The target is guanylate kinase from leotiomyceta: MASELPTDRRPLVISGPSGVGKGTLFKLLFQRHPDTFTLSVSHTTRGPRAGEQDGVDYHYVTKDAFRDLIAHDGFVEHAQFGDNLYGTSKKTIADQTAKGKVVVLDIEMEGVKQVQKSDMDARYVFVAPPSADELERRLRGRGTESEASIQKRLTQAKVELAYAETGVHDKVIINEDLETAYKELEDFVYKA

The starting binder is a nanobody, numbered sequentially along its chain: DVQLVESGGGVVQPGGSLRLSCVASGYPVSRLSVGWYRQAPGKEREKVAHINILLVTTYADSAKGRFTISRDESKNTVYLQMNSLRPEDTAAYYCRATNLPTRASYWGQGTLVTVSS

Backbone model:
């Protein structure tokens, strides 16, 4: 396992449709390179779900606190999803970068657009499903979502793929086999 | 690598129909974004229809309501059903496939469609 820093140490923006494959990929990256990468833990206005911890999964804040950060230009990107706000703190990125870490941003499409328009120089990876059928199967396999929620996520995934097709990402990975997809991610990240 | 072969072109009267086929080999068509393009003599090649790996379709304004793009994974083929054909649809029609992860793009050799009054 490479424990060295990659040559390209710019922030790594990872995006892709809702699903466990993206999260699993970057968790493997952290596990196999424990001193190299760090997640930029996003701020959110939604409440924590069972098993989530403040400062680990998200920084859980009130809507007022979130809007105050917006007003003081505290985010590199922020977006609304459903009734809740999500954002990536400039301070979190700066603090981790100063520690010599490669900061990983796990953000959705509107956030990707914002970072691309910002003065932050980053690398962009999109994680795609192997097919429409497999995407639907993965979303339904969670077992806890309404049909309306599943249809909304399917519609959003199609929009996200259309955006990826415009060529804005540095790397696109089709996540069919986890170890194969992880190897592609690792190879990309450590590429000089 | 990926090879694309178009077929189904020909001569048809205005108001007629044709179905174009784009057979891919060397790679699953389900993993490609595939578009149909056309080029009339003296004109630039223009996109007519497109289908991506999640089966999202898009059409040029000139094709909407008359043309339908579809994919048959068992035959590794993308189709363009062209109905209500007009003389201005006369062109060479080309299939283009894009492998999104590699950003590689592939073109077929084309098939001629002539709509004569």
């Amino acid at each position: 396992m490479a424990s060295e820093l990659p040559t390209d140490r710019r922030p790594l923006v990872i995006s892709g449709p809702s699903g466990v494959g993206k999260g699993t990929l970057f968790k493997l990256l952290f596990q196999r390179h424990p001193d190299t990468f760090t997640l930029s833990v996003s701020h959110t206005t939604r409440g924590p779900r069972a098993g989530e911890q403040d400062g680990v999964d998200y920084h859980y804040v009130t809507k007022d606190a979130f809007r105050d950060l917006i007003a003081h230009d505290g985010f590199v990107e922020h977006a609304q999803f459903g009734d809740n706000l999500y954002g990536t703190s400039k301070k979190t990125i700066a603090d981790q970068t100063a520690k010599g870490k490669v900061v990983v941003l796990d953000i959705e499409m509107e956030g990707v657009k914002q970072v691309q328009k910002s003065d932050m120089d980053a690398r962009y990876v999109f994680v795609a499903p192997p097919s429409a059928d497999e995407l639907e199967r993965r979303l339904r396999g969670r077992g806890t979502e309404s049909e309306a929620s599943i249809q909304k996520r399917l519609t959003q995934a199609k929009v996200e793929l259309a955006y990826a097709e415009t060529g804005v990402h540095d790397k696109v990975i089709i996540n069919e086999d986890l170890e194969t997809a992880y190897k592609e991610l690792e190879d990309f990240v450590y590429k000089a | 690598d990926v090879q694309l072969v178009e077929s189904g072109g020909g001569v048809v009267q205005p108001g007629g129909s044709l179905r174009l086929s784009c057979v891919a080999s060397g790679y699953p068509v389900s993993r490609l974004s595939v578009g149909w393009y056309r080029q009339a003599p003296g004109k630039e090649r223009e996109k007519v229809a497109h289908i991506n790996i999640l089966l999202v379709t898009t059409y040029a304004d000139s094709a909407k309501g008359r043309f339908t793009i579809s994919r048959d994974e068992s035959k590794n083929t993308v189709y363009l059903q062209m109905n209500s054909l007009r003389p201005e649809d006369t062109a060479a029609y080309y299939c283009r496939a894009t492998n999104l992860p590699t950003r590689a793009s592939y073109w077929g050799q084309g098939t001629l469609v002539t709509v004569s009054s």

All structures and binding outcomes here are computed predictions, with no experimental measurements behind them.

## Variant 1: Ile53→Leu/Leu100→Tyr/Arg103→Gly

In the starting nanobody, our initial parent sequence, Ile53 in CDR2 rests against the target's Leu161. In CDR3, Leu100 touches target Glu165 and Val172, while Arg103 meets target Gly167 and hydrogen-bonds to the His169 backbone.

Here is the call for this trio: predicted binding is sharply down. No reliable pose emerges, so the contacts cannot explain the drop.

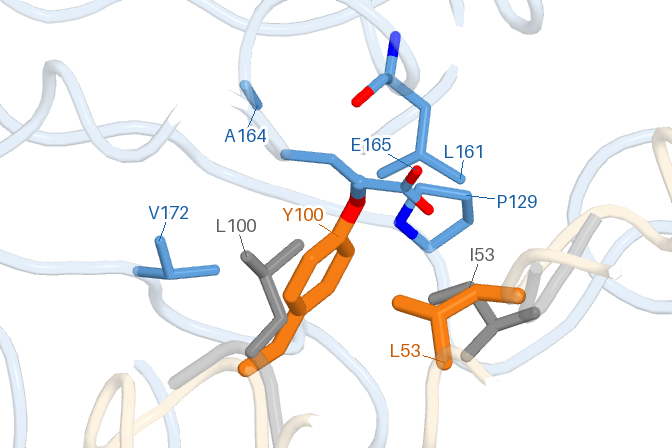
Leu100→Tyr and Ile53→Leu, with old side chains in gray, new ones in orange, and target residues including Leu161, Glu165 and Val172 in blue. Dashes in these pictures mark polar contacts in a single prediction; some don't hold up in repeat predictions, and the text doesn't count them.

## Variant 2: Leu54→Arg/Leu100→Ile

Leu54 in CDR2 nestles among the target's helical residues Ala132, Ala157, Lys158 and Leu161. Leu100 lies against target Glu165 and Val172.

The predicted outcome is a large loss of binding, and the nanobody's placement becomes uncertain. A charged arginine may suit the mostly nonpolar site poorly, though either substitution could be responsible.

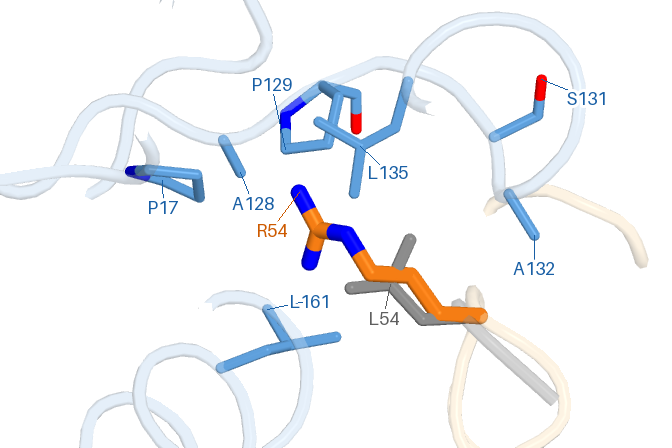
Leu54→Arg overlaid on the parent's pose, near target Pro129, Ala132, Leu135 and Leu161.

## Variant 3: Leu54→Thr/Val56→Tyr/Leu100→Ile

The same two leucines change, along with CDR2's Val56, which leans on target Lys158.

The affinity prediction is a steep decline from the parent sequence. There is no dependable structure to inspect, but threonine offers less hydrophobic surface than leucine, which may contribute.

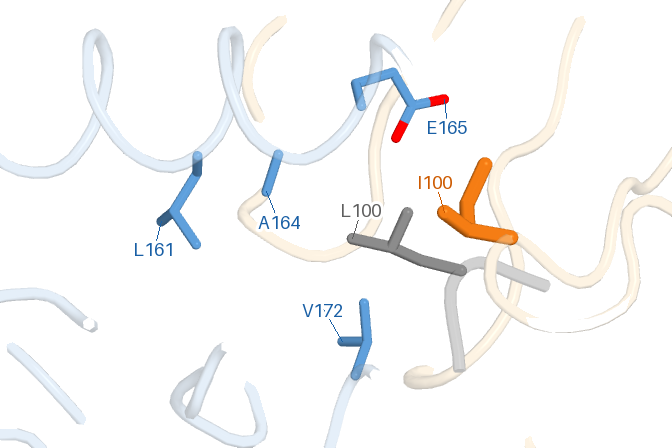
Leu100→Ile beside target Leu161, Ala164, Glu165 and Val172.

## Variant 4: Arg31→Asp/Leu100→Ile

Arg31 in CDR1 forms a salt bridge with Glu176 in a target loop, and Leu100 sits on target Glu165 and Val172.

This pair is expected to make the binder far inferior to the parent sequence, and no convincing pose is found. Aspartate would plausibly repel the target's Glu176. However, every variant carrying Leu100→Ile so far fares badly, so isoleucine's different branching is also a suspect.

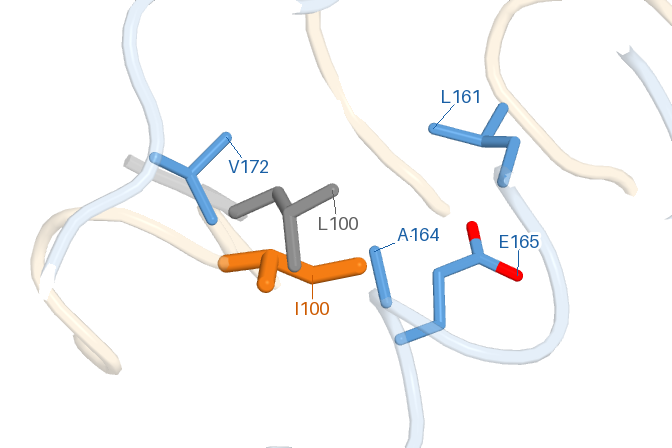
Leu100→Ile overlaid on the parent's pose, with target Leu161, Glu165 and Val172.

## Variant 5: Ser30→Gln/Val56→Thr/Pro101→Gln

Ser30 in CDR1 grazes target Pro130, Val56 contacts target Lys158, and Pro101 in CDR3 lies on the target strand bearing Val172 and Ile174.

Judged against the parent sequence, these substitutions confer improved predicted binding, and all three carry forward. Gln101 keeps contact with target Ile174 and adds hydrogen bonds to its backbone and to Glu184. Gln30 and Thr56 only brush the target, while the binder's framework Glu73 comes near the like-charged target Asp133. Glutamine's amide, which bonds as proline cannot, is a plausible source of the gain, although it is not tested alone.

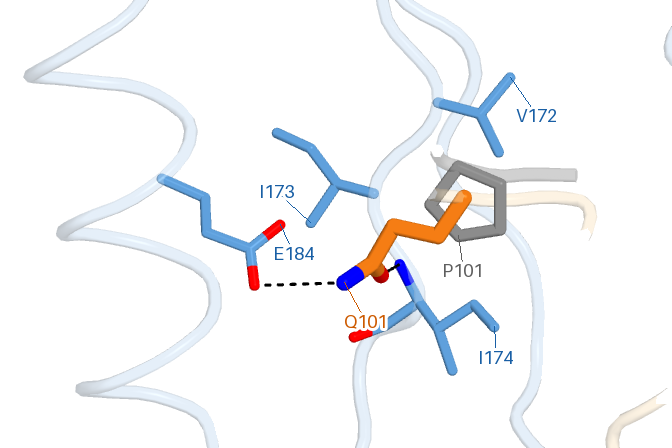
Pro101→Gln with target Val172, Ile173, Ile174 and Glu184.

## Variant 6: Ser33→Thr/Leu55→Asp

Ser33 in CDR1 hydrogen-bonds to Glu165 on a target helix. Leu55 in CDR2 has no consistent partner.

The call here is that predicted binding is up, making this the new parent sequence. Thr33 keeps the hydrogen bond, Asp55 skims target Ala132, and the neighboring Leu54 gains contact with target Ser131. Threonine may hold its hydroxyl more steadily, or aspartate may help the loop settle.

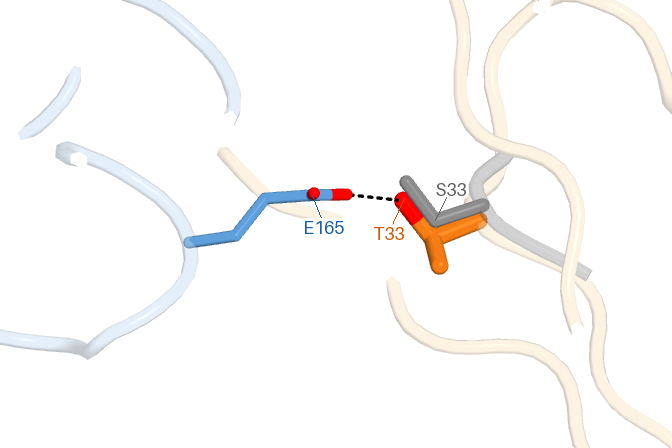
Ser33→Thr beside target Glu165.

## Variant 7: Gln30→Tyr/Arg31→Asn/Asn52→Lys

Gln30 lightly touches target Pro130, while Arg31 rests on that proline and pairs with target Glu176. Asn52 in CDR2 contacts target Leu161 and hydrogen-bonds to Glu165.

The computed outcome is a large loss of binding, with no trustworthy pose. Giving up the salt bridge could be costly, as could replacing a compact amide with a long lysine, even beside an acidic partner.

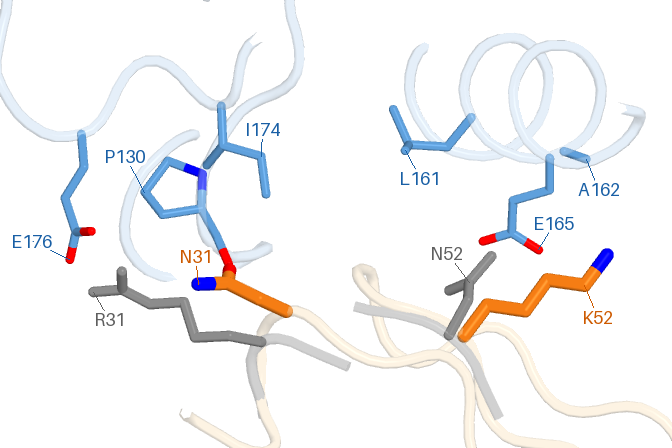
Asn52→Lys and Arg31→Asn near target Pro130, Leu161, Glu165 and Glu176.

## Variant 8: Gln101→Leu/Arg103→Phe

Gln101 lies along target Ile173 and Ile174, hydrogen-bonding to the Ile174 backbone and Glu184. Arg103 bonds to the backbone of target His169.

Modelled affinity shows a steep decline from the parent sequence. Leu101 covers target Val172, Ile173 and Ile174, and Phe103 meets target Gly167 and Val172, but the hydrogen bonds vanish. Leu100 also leaves target Leu161. Greasy contact apparently cannot replace polar bonds along this stretch.

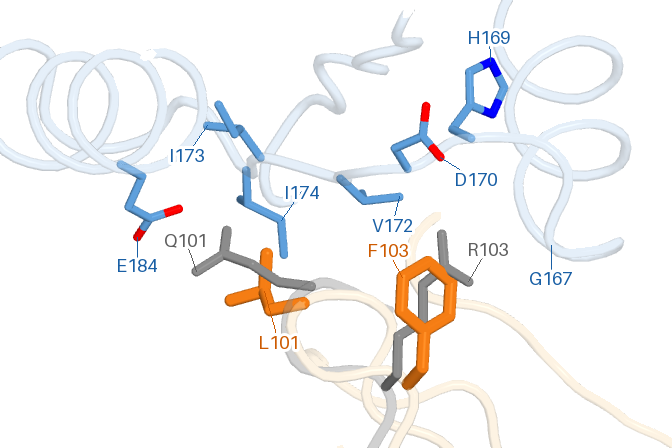
Gln101→Leu and Arg103→Phe with target Gly167, His169, Val172, Ile174 and Glu184.

## Variant 9: Leu54→Ser/Arg103→Leu

Leu54 sits among target Ser131, Ala132, Ala157, Lys158 and Leu161, and Arg103 holds the target's His169 backbone.

In the prediction, this pair leaves the binder far inferior to the parent sequence, without a well-defined pose. Serine is probably too small for its site, and leucine's side chain cannot supply arginine's hydrogen bond.

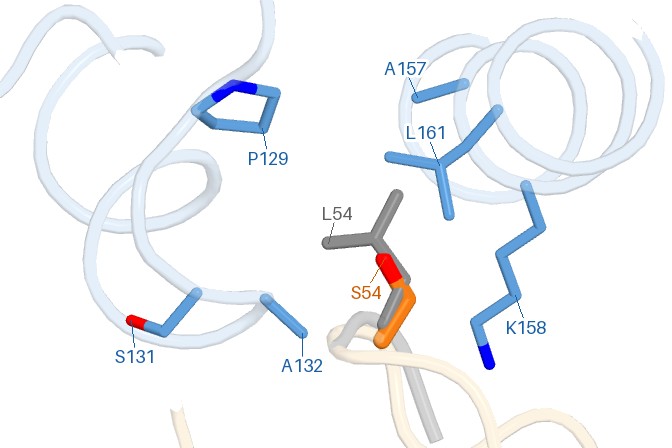
Leu54→Ser overlaid on the parent's pose, among target Ser131, Ala132, Ala157, Lys158 and Leu161.

## Variant 10: Ile53→Tyr/Leu54→Phe/Thr56→Val

In CDR2, Ile53 touches target Leu161, Leu54 occupies the adjoining pocket, and Thr56 just reaches target Lys158.

Compared with the parent sequence, the trio confers diminished predicted binding. Tyr53 hydrogen-bonds to the target's Pro129 backbone, Phe54 extends to target Pro129 and Leu135, and Val56 settles on target Lys158. Elsewhere, Asn52 and Leu100 lose target Leu161, and Gln101 loses target Ile173. The two rings together may nudge the rest of the interface out of place.

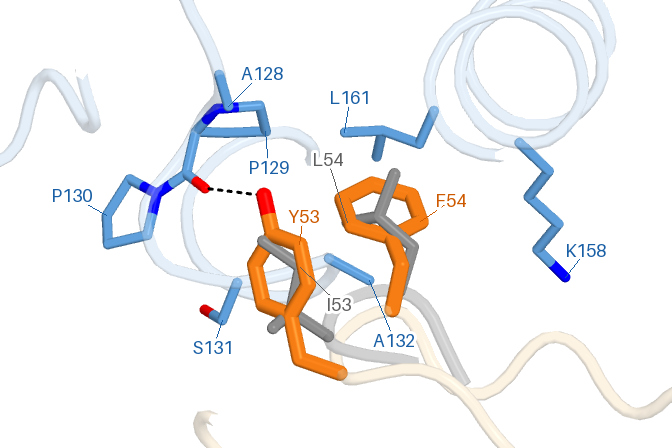
Leu54→Phe and Ile53→Tyr near target Pro129, Pro130, Ala132 and Leu161.

## Variant 11: Leu54→His

Leu54 spans the target pocket from Ser131 and Ala132 to Ala157, Lys158 and Leu161.

Here is the call for Leu54→His: predicted binding is sharply down. His54 gains a hydrogen bond to the target's Pro129 backbone but loses Ala157 and Lys158, and Leu100 slips off target Leu161. A polar bond on one side seemingly fails to repay lost packing on the other.

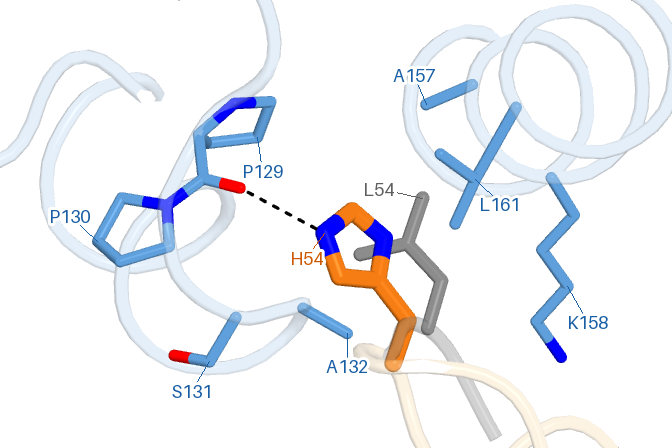
Leu54→His among target Pro129, Ala132, Ala157, Lys158 and Leu161.

## Variant 12: Thr33→Tyr/Arg103→Ser

Thr33 hydrogen-bonds to target Glu165, and Arg103 to the target's His169 backbone.

The modelled outcome is a major loss of binding, and the complex cannot be placed with confidence. Tyrosine may be too bulky for position 33, and serine too short to reach the target loop.

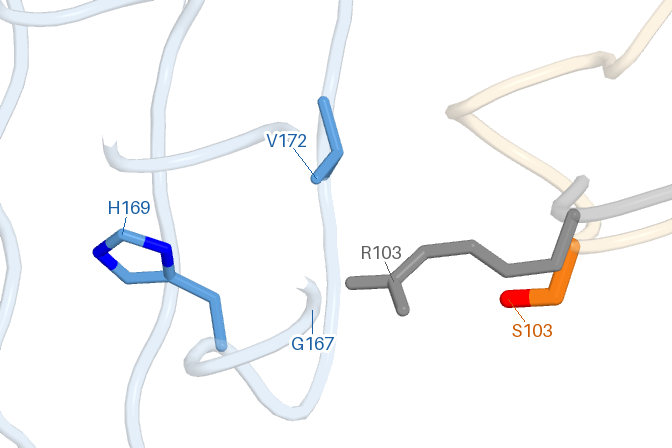
Arg103→Ser near target Gly167, His169 and Val172.

## Variant 13: Asn52→Arg/Leu54→Lys/Leu100→Ser

All three original residues touch target Leu161, and Asn52 also hydrogen-bonds to target Glu165.

Predicted affinity falls far below that of the parent sequence. With no clear pose, we can only infer that charged and polar replacements make poor neighbors for the target's hydrophobic Leu161.

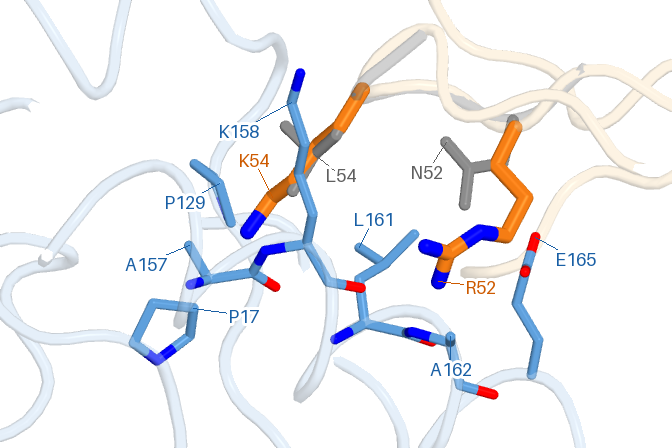
Leu54→Lys and Asn52→Arg overlaid on the parent's pose, near target Pro129, Lys158, Leu161 and Glu165.

## Variant 14: Arg31→Tyr/Thr56→Trp

Arg31 contacts target Pro130 and forms the salt bridge to Glu176, while Thr56 grazes target Lys158.

These substitutions are expected to make a much weaker binder than the parent sequence. Tyr31 hydrogen-bonds to target Glu176 and Trp56 lies on target Lys158. Meanwhile, Gln101 loses target Ile173 and its bond to the Ile174 backbone, and Leu100 loses target Leu161. The cost may come from both the missing charge pair and the disturbed CDR3.

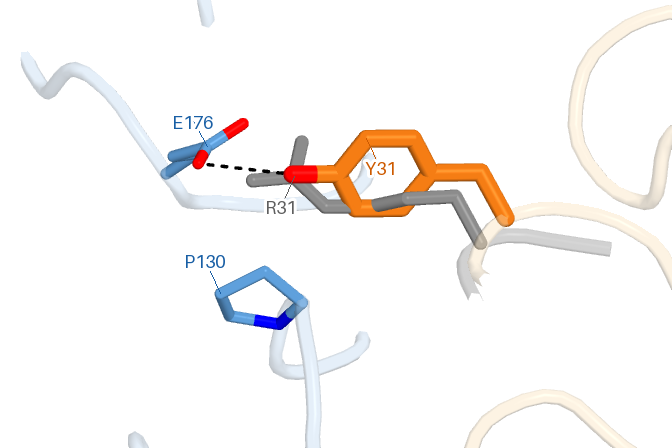
Arg31→Tyr with target Pro130 and Glu176.

## Variant 15: Thr56→Val/Gln101→Pro

Two positions return to their starting residues. Thr56 has only glancing contact with target Lys158, while Gln101 bonds to the target's Ile174 backbone and Glu184.

Judged against the parent sequence, the reversal confers diminished predicted binding. Val56 rests on target Lys158 and Pro101 on target Val172 and Ile174, but glutamine's hydrogen bonds disappear, as does Leu100's contact with target Leu161. This supports a role for Gln101, without separating it from Thr56.

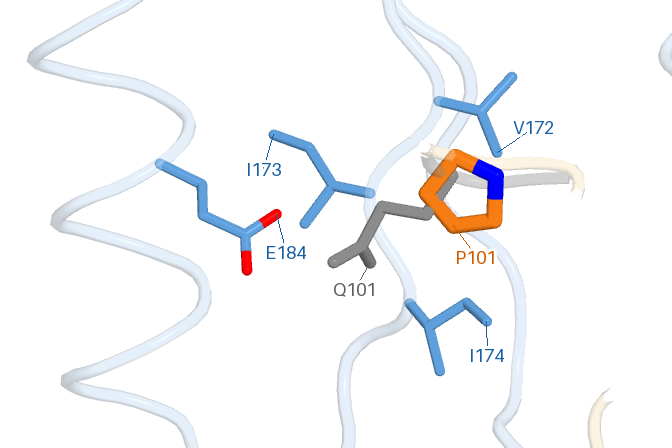
Gln101→Pro beside target Val172, Ile173, Ile174 and Glu184.

## Variant 16: Leu54→Tyr

The only change is at Leu54, which contacts target Ser131, Ala132, Ala157, Lys158 and Leu161.

The call for Leu54→Tyr is that predicted binding is up, and the substitution is kept. Tyr54 retains all those partners, reaches target Leu135 and hydrogen-bonds to the Pro129 backbone. It appears to combine the bond that histidine makes with the packing that histidine gives up.

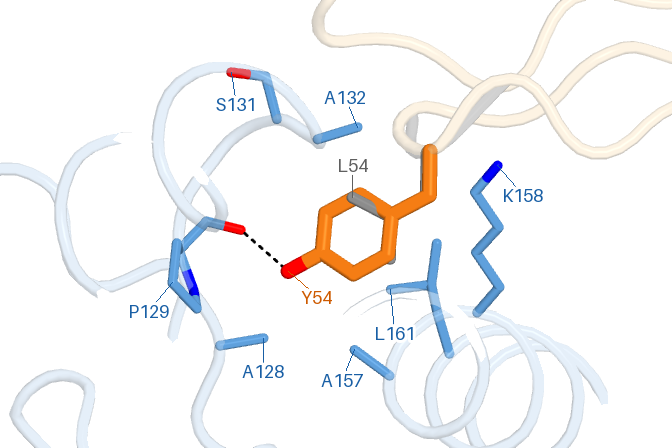
Leu54→Tyr among target Pro129, Ser131, Ala132, Ala157, Lys158 and Leu161.

## What this target wants

Variant 16 is the best design overall, with a confidently modelled interface and far better predicted binding than the start. It carries Ser30→Gln/Ser33→Thr/Leu54→Tyr/Leu55→Asp/Val56→Thr/Pro101→Gln.

Its sequence is: DVQLVESGGGVVQPGGSLRLSCVASGYPVQRLTVGWYRQAPGKEREKVAHINIYDTTTYADSAKGRFTISRDESKNTVYLQMNSLRPEDTAAYYCRATNLQTRASYWGQGTLVTVSS

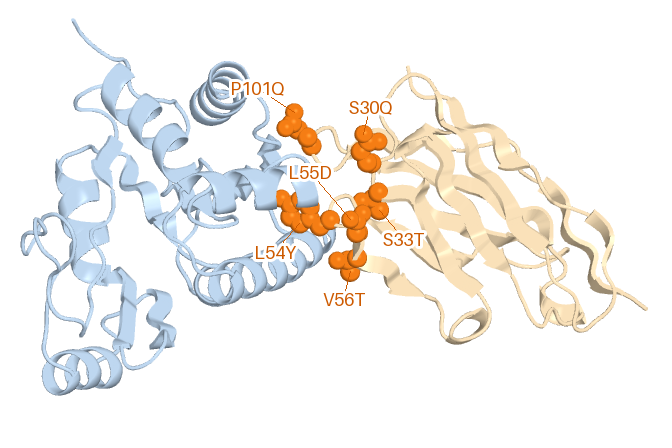
The final complex, with the target in pale blue, the binder in pale orange and side chains that differ from the start as orange spheres.

The predictions most clearly favor tyrosine at binder position 54, where it spans a largely hydrophobic pocket and bonds to the target's Pro129 backbone. Nearby, they favor keeping the aliphatic Ile53 and Leu100 against target Leu161, and the compact, polar Thr33 and Asn52 bonded to target Glu165.

Around that core, the favored binder offers Arg31 to target Glu176, and the hydrogen-bond donors Gln101 and Arg103 to the backbones of target Ile174 and His169. The bond from Gln101 to target Glu184 is absent from the final model, so it may be dispensable.

The predictions argue directly against histidine at position 54. Less certainly, because the substitutions come in groups, they discourage small or charged residues there, bulky ones at 33 and 52, replacing Arg31 or Leu100, and trading CDR3's hydrogen bonds for hydrophobic contact alone.